Mutating a nanobody against the protein Q9W197

Target, UniProt Q9W197: RLRLQDIPALTQDHCRMRDPAEVERIINEFVIGGPERMQIVSDFDYTITKQRTEDGGAVPSSFGIFNACQSLPENFKAETDKLYHKYRPIEIDPHMPIAEKVQYMIEWWTKSGELTSGFPFDQSEIDQIASKYTHALRDRTHEFFADLQRLGIPTLVFSAGLGNSVVSVLRQANVLHPNVKVVSNFLQFRDGLLDGFQQPMIHTFNKNETVLNETSEYYDLVHTRDHIIVMGDSIGDADMASGVPASSHIMKIGFLFDHVEANMKKYMDTFDIVLVDDQTMDVPRTLLSLIEKQHKLNLE

Starting nanobody binder, numbered sequentially along its chain: EVQLVESGGGLVQPGGSLRLSCAASGFTISSNYYIGWVRRAPGKGEELVAYIYPSGGSTYYADSVKGRFTISADISKNTAYLQMNSLRVEDTAVYYCARGYPSHYYQWGFDYWGQGTLVTVSS

A model of the two together, with the target as the first chain:
Amino acid sequence: RLRLQDIPALTQDHCRMRDPAEVERIINEFVIGGPERMQIVSDFDYTITKQRTEDGGAVPSSFGIFNACQSLPENFKAETDKLYHKYRPIEIDPHMPIAEKVQYMIEWWTKSGELTSGFPFDQSEIDQIASKYTHALRDRTHEFFADLQRLGIPTLVFSAGLGNSVVSVLRQANVLHPNVKVVSNFLQFRDGLLDGFQQPMIHTFNKNETVLNETSEYYDLVHTRDHIIVMGDSIGDADMASGVPASSHIMKIGFLFDHVEANMKKYMDTFDIVLVDDQTMDVPRTLLSLIEKQHKLNLE
Amino acid sequence: EVQLVESGGGLVQPGGSLRLSCAASGFTISSNYYIGWVRRAPGKGEELVAYIYPSGGSTYYADSVKGRFTISADISKNTAYLQMNSLRVEDTAVYYCARGYPSHYYQWGFDYWGQGTLVTVSS
């Protein structure tokens, strides 16, 4: 039986836990179950990608990559910025009921789809822009995804951003292995022209099992892989695996960068592990290593 | 209809070479599909040997075959290849060509498989 005090990566000052005993319990359940019971559900933007480069520069979101493409109409960025400034404050409003916010998210995506329609677009531009940001993944992401592939652990990258960008970055970084699937908003084309996004749309408040195809292999995985690591950088990411059985063991890892003091209590209440200013995959990788190595030792 | 047809398997001595081919039809291999080779040896589970994203040329190799096997694609022939050099007895397996697509979460890993081609490495 593992103790947290014997796991150096989890005893560092930037690694915060509301309930260390519960984290310890979940880790030991993961070790008992081994890699065969594991699945990963992770956000992409600022969860697999860094929030800041080493020199403090910005990392674009998956939509930011798309918005940088030159074949977009000259007013495209200005119009999308207007939508962002109208709807983003509503999205993050702590007081508005979620049911009301959903109406505004549908409005936002409908209008974004209309802006993203009726013109030709060279999809290779996304690859050109994305190639610049394969270096902006969290440190040891390559090793993390290699371990997941070797261990056969299904990994869902679940993003309310732009899937075309997500796929491009992950593929060019050589981490998009067959055990990794991307659920996100993808561009739709009709007669060679952009025609908004493929349905159904994914936004902050339906980024959970409600947008997944019920006949998908995902539902089969839920029945057999009931040990889940969830990774995100925002409060809404904590619910990405809410469709699993109540008997499941879920480890929720939150990456906290912005307004740390103001957000600490809310992140601590939401995530099992809060990583402050951590731009690495070292904690998730440590969990995988324990699950594999200690499980093997227990079987010996 | 999507089809993958393997060819090039057979009997070879240790240290020899074989080239496997995977002819695809019903889809274009340049459309973010990845094409992989998976092998199944007697008494062992499936092992992902290699895969390629033909658009852009990203490749992967299992540690057991790095430096000996090379995956490639000829988009104009809609065909992927696995060049196998310095073959060893432990490379003996049925080799399957398979296809997958990153957003097809409803079929994890690979969604279409070829029939398999037997590679036997024996003296």

Nothing here is measured in a binding experiment: every structure and outcome is a computed prediction.

1. Problem: What do G56S in the binder's CDR2 loop and Y105W in CDR3 do to the starting design? Solution: The pair is predicted to destabilize the complex greatly, so the starting design stays. Binder Gly56 has no steady partner, while Tyr105 lies against target Lys181, Val183, Leu212, Asn213 and Ser216. The mutant cannot be placed reliably on the target, leaving no contacts to explain the loss.

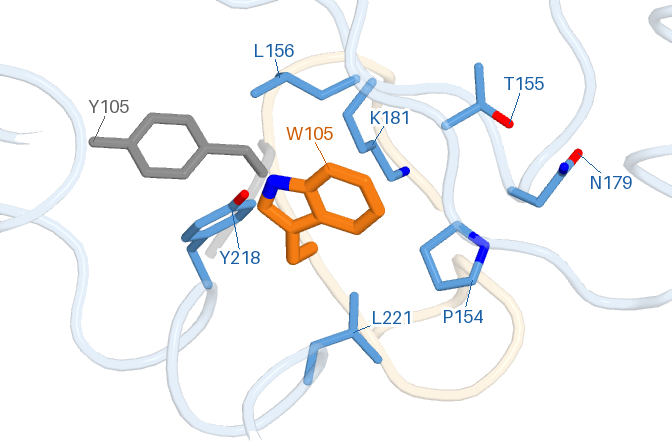
Binder mutation Y105W, with the old side chain gray, the new one orange, and target residues including Leu156, Lys181 and Tyr218 blue. Here and below, any dashes link polar atoms that lie close in one sampled model; the text goes by what most predictions agree on, which may be fewer bonds.

2. Problem: How does the starting design respond to S58Q and Y60W, both in CDR2? Solution: This mutant is predicted to stabilize the complex and becomes the best design so far. Binder Ser58 hydrogen-bonds to the backbone of target Arg171; the longer Gln58 bonds to that arginine and also rests against it and Gln172. Binder Trp60 keeps the tyrosine's hydrogen bond and packing with target Gln149. The larger side chains may bury more surface, but CDR3 contacts also rearrange, and neither mutation is tested alone.

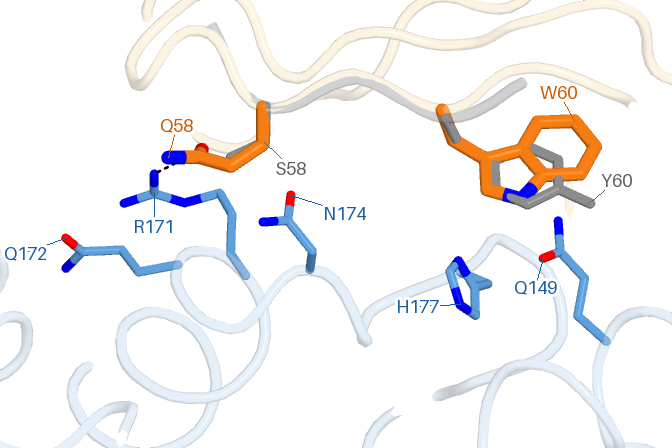
Binder mutations S58Q and Y60W beside target Gln149, Arg171 and Gln172.

3. Problem: What follows from Q58N with the CDR3 mutations Y106K and Q107N? Solution: Predicted stability is about the same, and mutant 2 remains the best design so far. Binder Asn58 gives up target Gln172 but adds hydrogen bonds to Asn174 and the Arg171 backbone. Binder Lys106 meets the acidic target Glu217 in place of a backbone bond to Lys181, while Asn107 keeps its own backbone bond to that lysine. These exchanges may roughly cancel.

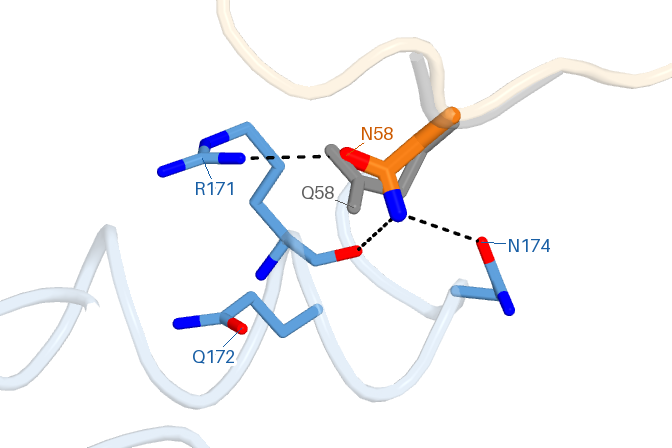
Binder mutation Q58N with target Arg171, Gln172 and Asn174.

4. Problem: What happens when two CDR3 aromatics change, through Y105F and W108H? Solution: The mutations are predicted to destabilize the complex and are dropped. Binder Trp108 covers a broad target patch including Pro154, Leu156, Lys181 and Leu221, whereas His108 finds no lasting contact. The binder shifts, and its Phe105 occupies part of that patch, away from target Gln198 and Gln199, where the tyrosine sits. A smaller, more polar histidine probably cannot replace the indole, although the paired change leaves this uncertain.

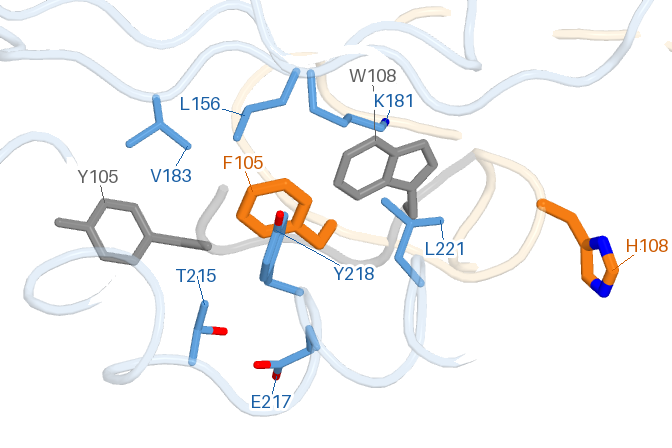
Binder mutations Y105F and W108H near target Leu156, Lys181 and Leu221, with the old binder overlaid on the new pose.

5. Problem: How do Y105W and Y106R in CDR3 compare with mutant 2? Solution: They leave predicted stability essentially unchanged and are not kept. Binder Trp105 moves from target Gln198 to a largely nonpolar surface including Val183, Leu212 and Tyr218. Binder Arg106 exchanges a backbone bond to target Lys181 for a salt bridge with Glu214. Lost hydrogen bonds, including that between binder Trp60 and target Gln149, may offset these additions.

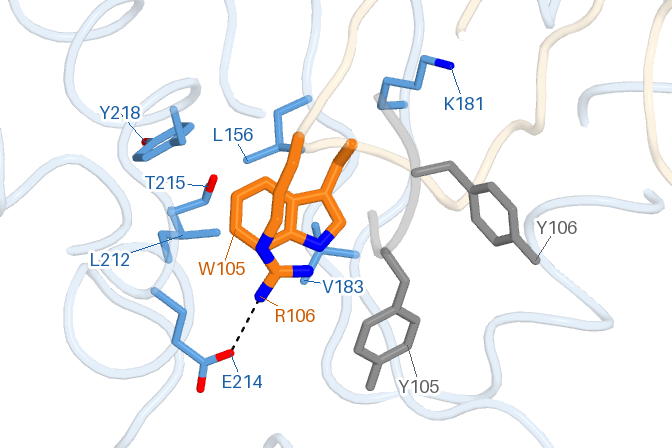
Binder mutations Y105W and Y106R near target Val183, Leu212 and Glu214, with the old binder overlaid on the new pose.

6. Problem: What is the effect of I29F in CDR1 together with G56S and Q58N in CDR2? Solution: The combination is predicted to destabilize the complex, so mutant 2 stands. Binder position 29 makes no steady contact with either side chain. Binder Ser56 hydrogen-bonds to target Arg171, which glycine only grazes, while Asn58 bonds to target Asn174 instead of Arg171 and leaves Gln172. These contacts do not clearly account for the decline.

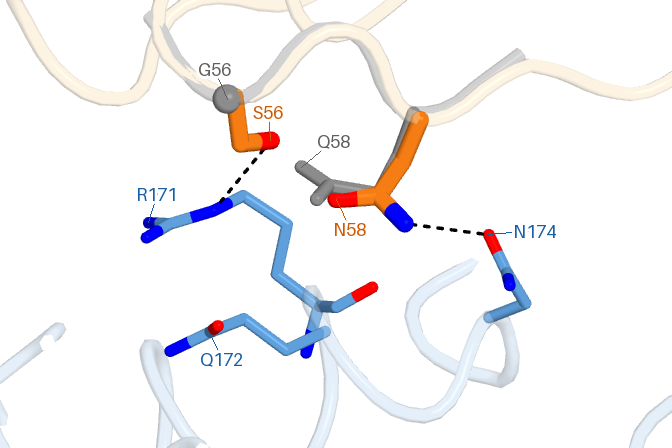
Binder mutations Q58N and G56S around target Arg171, Gln172 and Asn174.

7. Problem: What if Q58N is paired with Y105W? Solution: No appreciable change in stability is predicted, and mutant 2 is retained. Binder Asn58 hydrogen-bonds to target Arg171 and Asn174, and binder Trp105 settles against target Lys181, Val183, Leu212 and Tyr218. Meanwhile, binder Ser103 and His104 lose their bonds to the target strand carrying Lys181 and Val182, so the loop may be trading hydrogen bonding for packing.

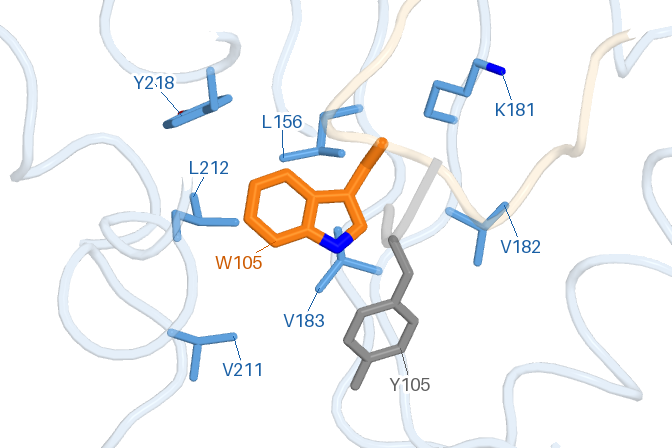
Binder mutation Y105W near target Lys181, Val183 and Tyr218, with the old binder overlaid on the new pose.

8. Problem: How does mutant 2 fare with Q58N, Y105W and a further CDR3 mutation, Y101S? Solution: Together they are predicted to stabilize the complex, and all three carry forward. Binder Asn58 bonds to target Arg171, and binder Trp105 lies against target Lys181, Val183 and Leu212. Only Y101S separates this mutant from mutant 7, so it earns the credit in this setting. Serine and tyrosine both bond to target Lys181 through their backbone, so that contact does not explain the gain; a smaller side chain may let the loop settle more easily.

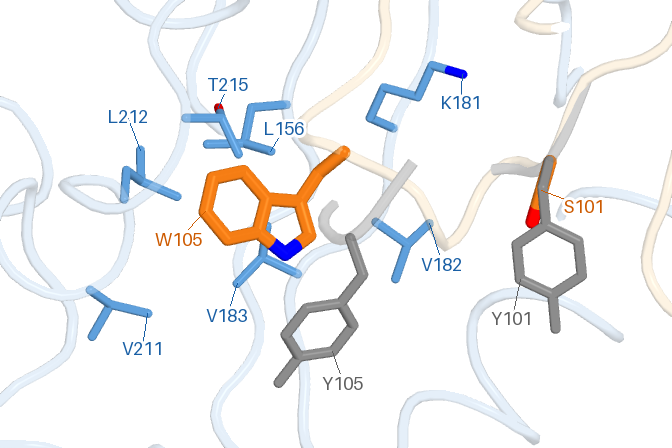
Binder mutations Y105W and Y101S near target Lys181, Val183 and Leu212, with the old binder overlaid on the new pose.

9. Problem: What comes of Y51T, Y53I, S55D and N58V in CDR2, plus G109V in CDR3? Solution: A large destabilization is predicted, and mutant 8 remains the best design so far. Before the change, binder Tyr51, Tyr53 and Asn58 supply packing and hydrogen bonds across target Arg171, Leu176, His177 and Pro178, while binder Ser55 and Gly109 only brush the surface. Afterward, no dependable arrangement emerges. Removing the rings and their polar groups is a plausible cause, but no single mutation can be blamed.

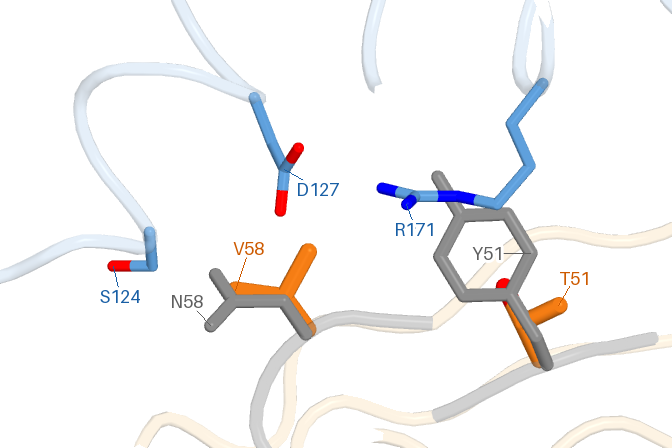
Binder mutations N58V and Y51T with target Ser124, Asp127 and Arg171, the old binder overlaid on the new pose.

10. Problem: What do I29F, G56S, S103V, Y106K and Q107N, spread over all three loops, do to mutant 8? Solution: They are predicted to stabilize the complex slightly, making this the best design so far. Binder Ser56 adds a hydrogen bond and packing at target Arg171, although Asn58 loses its bonds there. Binder Val103 offers target Phe186 a more hydrophobic neighbor than serine. Binder Lys106 and Asn107 make only glancing contact, and Phe29 has no steady partner. Ser56 and Val103 may help, but neither is isolated, and Ser56 also appears in the less favorable mutant 6.

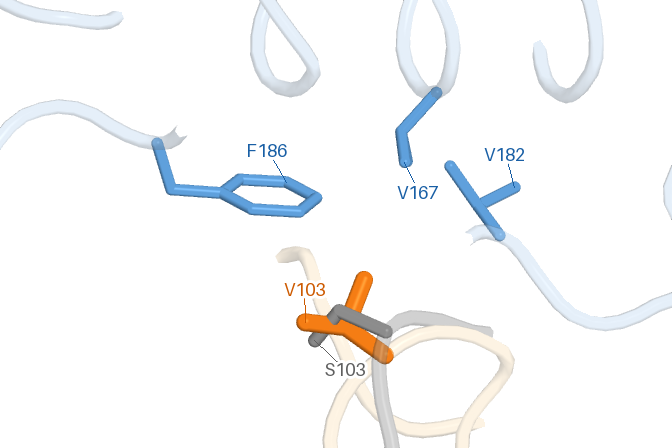
Binder mutation S103V with target Val167, Val182 and Phe186.

11. Problem: How does CDR3 take S101W, P102V and W105Y? Solution: This set is predicted to destabilize the complex and is discarded. Binder Trp101 and Val102 preserve the backbone bonds to target Lys181 and Val182. However, binder Tyr105 merely skims target Thr215 and Glu217, where tryptophan presses against Lys181, Thr215, Tyr218 and Leu221. That lost packing may matter, as may renewed bulk at 101 or the removal of a rigid proline.

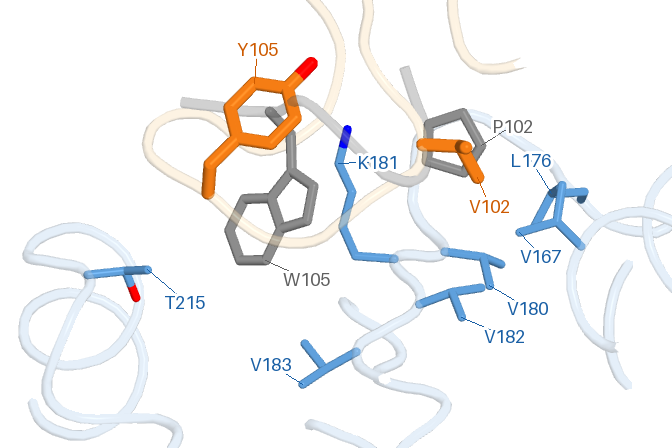
Binder mutations P102V and W105Y beside target Val167, Leu176, Lys181 and Thr215.

12. Problem: What does the single CDR1 mutation Y34E do? Solution: On its own, it is predicted to destabilize the complex severely, so mutant 10 stays. Binder Tyr34 rests on target Pro178 and hydrogen-bonds to its backbone and to Lys181. With glutamate, the binder has no reliable position. Although a negative charge might seem to suit the lysine, the site apparently favors the ring and reach of tyrosine.

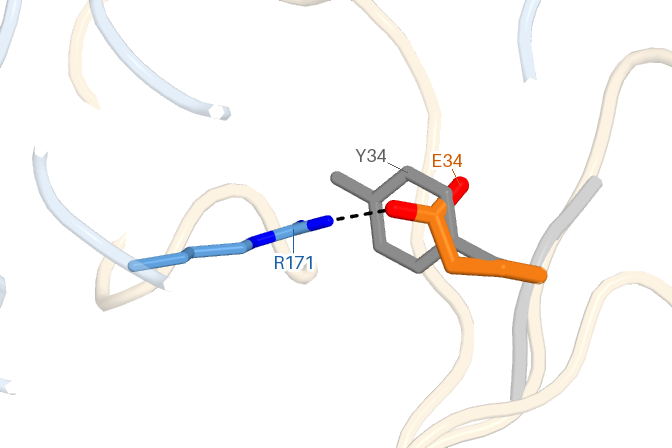
Binder mutation Y34E with target Arg171, the old binder overlaid on the new pose.

13. Problem: Where do S31P in CDR1, N58Q and S101N lead? Solution: The complex is predicted to be about as stable as before, and the mutations are not adopted. Binder Pro31 loses the backbone bond to target Arg171, while Gln58 stays against that arginine without bonding to target Asn174. Binder Asn101 lets go of target Lys181, but the backbone of binder Val103 picks it up, perhaps compensating.

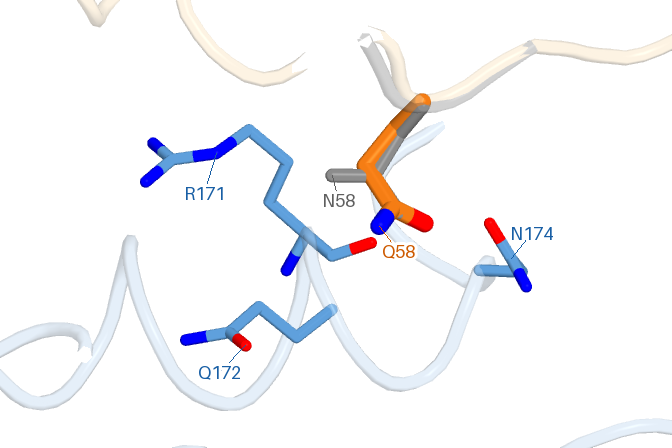
Binder mutation N58Q beside target Arg171, Gln172 and Asn174.

14. Problem: What if mutant 10 receives only S31P and S101N? Solution: Predicted stability again hardly moves, and neither mutation is kept. Here binder Pro31 retains the backbone bond to target Arg171. Binder Val103 again takes over from position 101 in bonding to target Lys181, suggesting that CDR3 has more than one way to hold this residue.

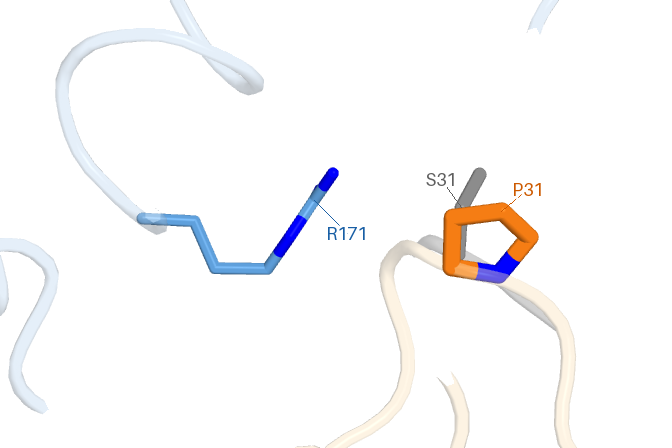
Binder mutation S31P next to target Arg171.

The best design overall is mutant 10, predicted to form a far more stable complex than the starting nanobody. It carries I29F, G56S, S58N, Y60W, Y101S, S103V, Y105W, Y106K and Q107N.

Final sequence: EVQLVESGGGLVQPGGSLRLSCAASGFTFSSNYYIGWVRRAPGKGEELVAYIYPSSGNTWYADSVKGRFTISADISKNTAYLQMNSLRVEDTAVYYCARGSPVHWKNWGFDYWGQGTLVTVSS

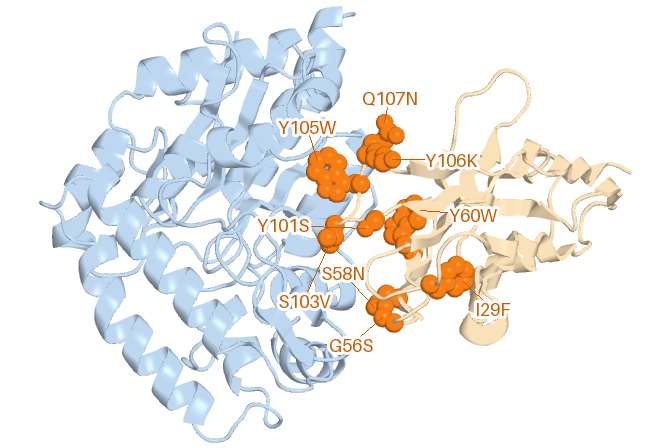
The whole final complex, with the target pale blue, the binder pale orange, and side chains that differ from the start as orange spheres.

For this target, the predictions favor aromatic side chains that can also hydrogen-bond: binder Tyr34, Tyr51 and Tyr53 along target Leu176 to Pro178, and binder Trp60 at target Gln149. Neutral polar residues at binder positions 56 and 58 suit the surroundings of target Arg171, though their value depends on accompanying mutations. In CDR3, the favored design has a small Ser101, backbone bonds to target Lys181 and Val182, Val103 against target Phe186, and broad tryptophan rings at 105 and 108 around target Lys181, Tyr218 and Leu221. Binder positions 31, 106 and 107 appear more forgiving. The predictions argue against glutamate at binder position 34 and, from combined mutations only, against stripping out Tyr51 and Tyr53, shrinking Trp108, or altering Ser101, Pro102 and Trp105 together.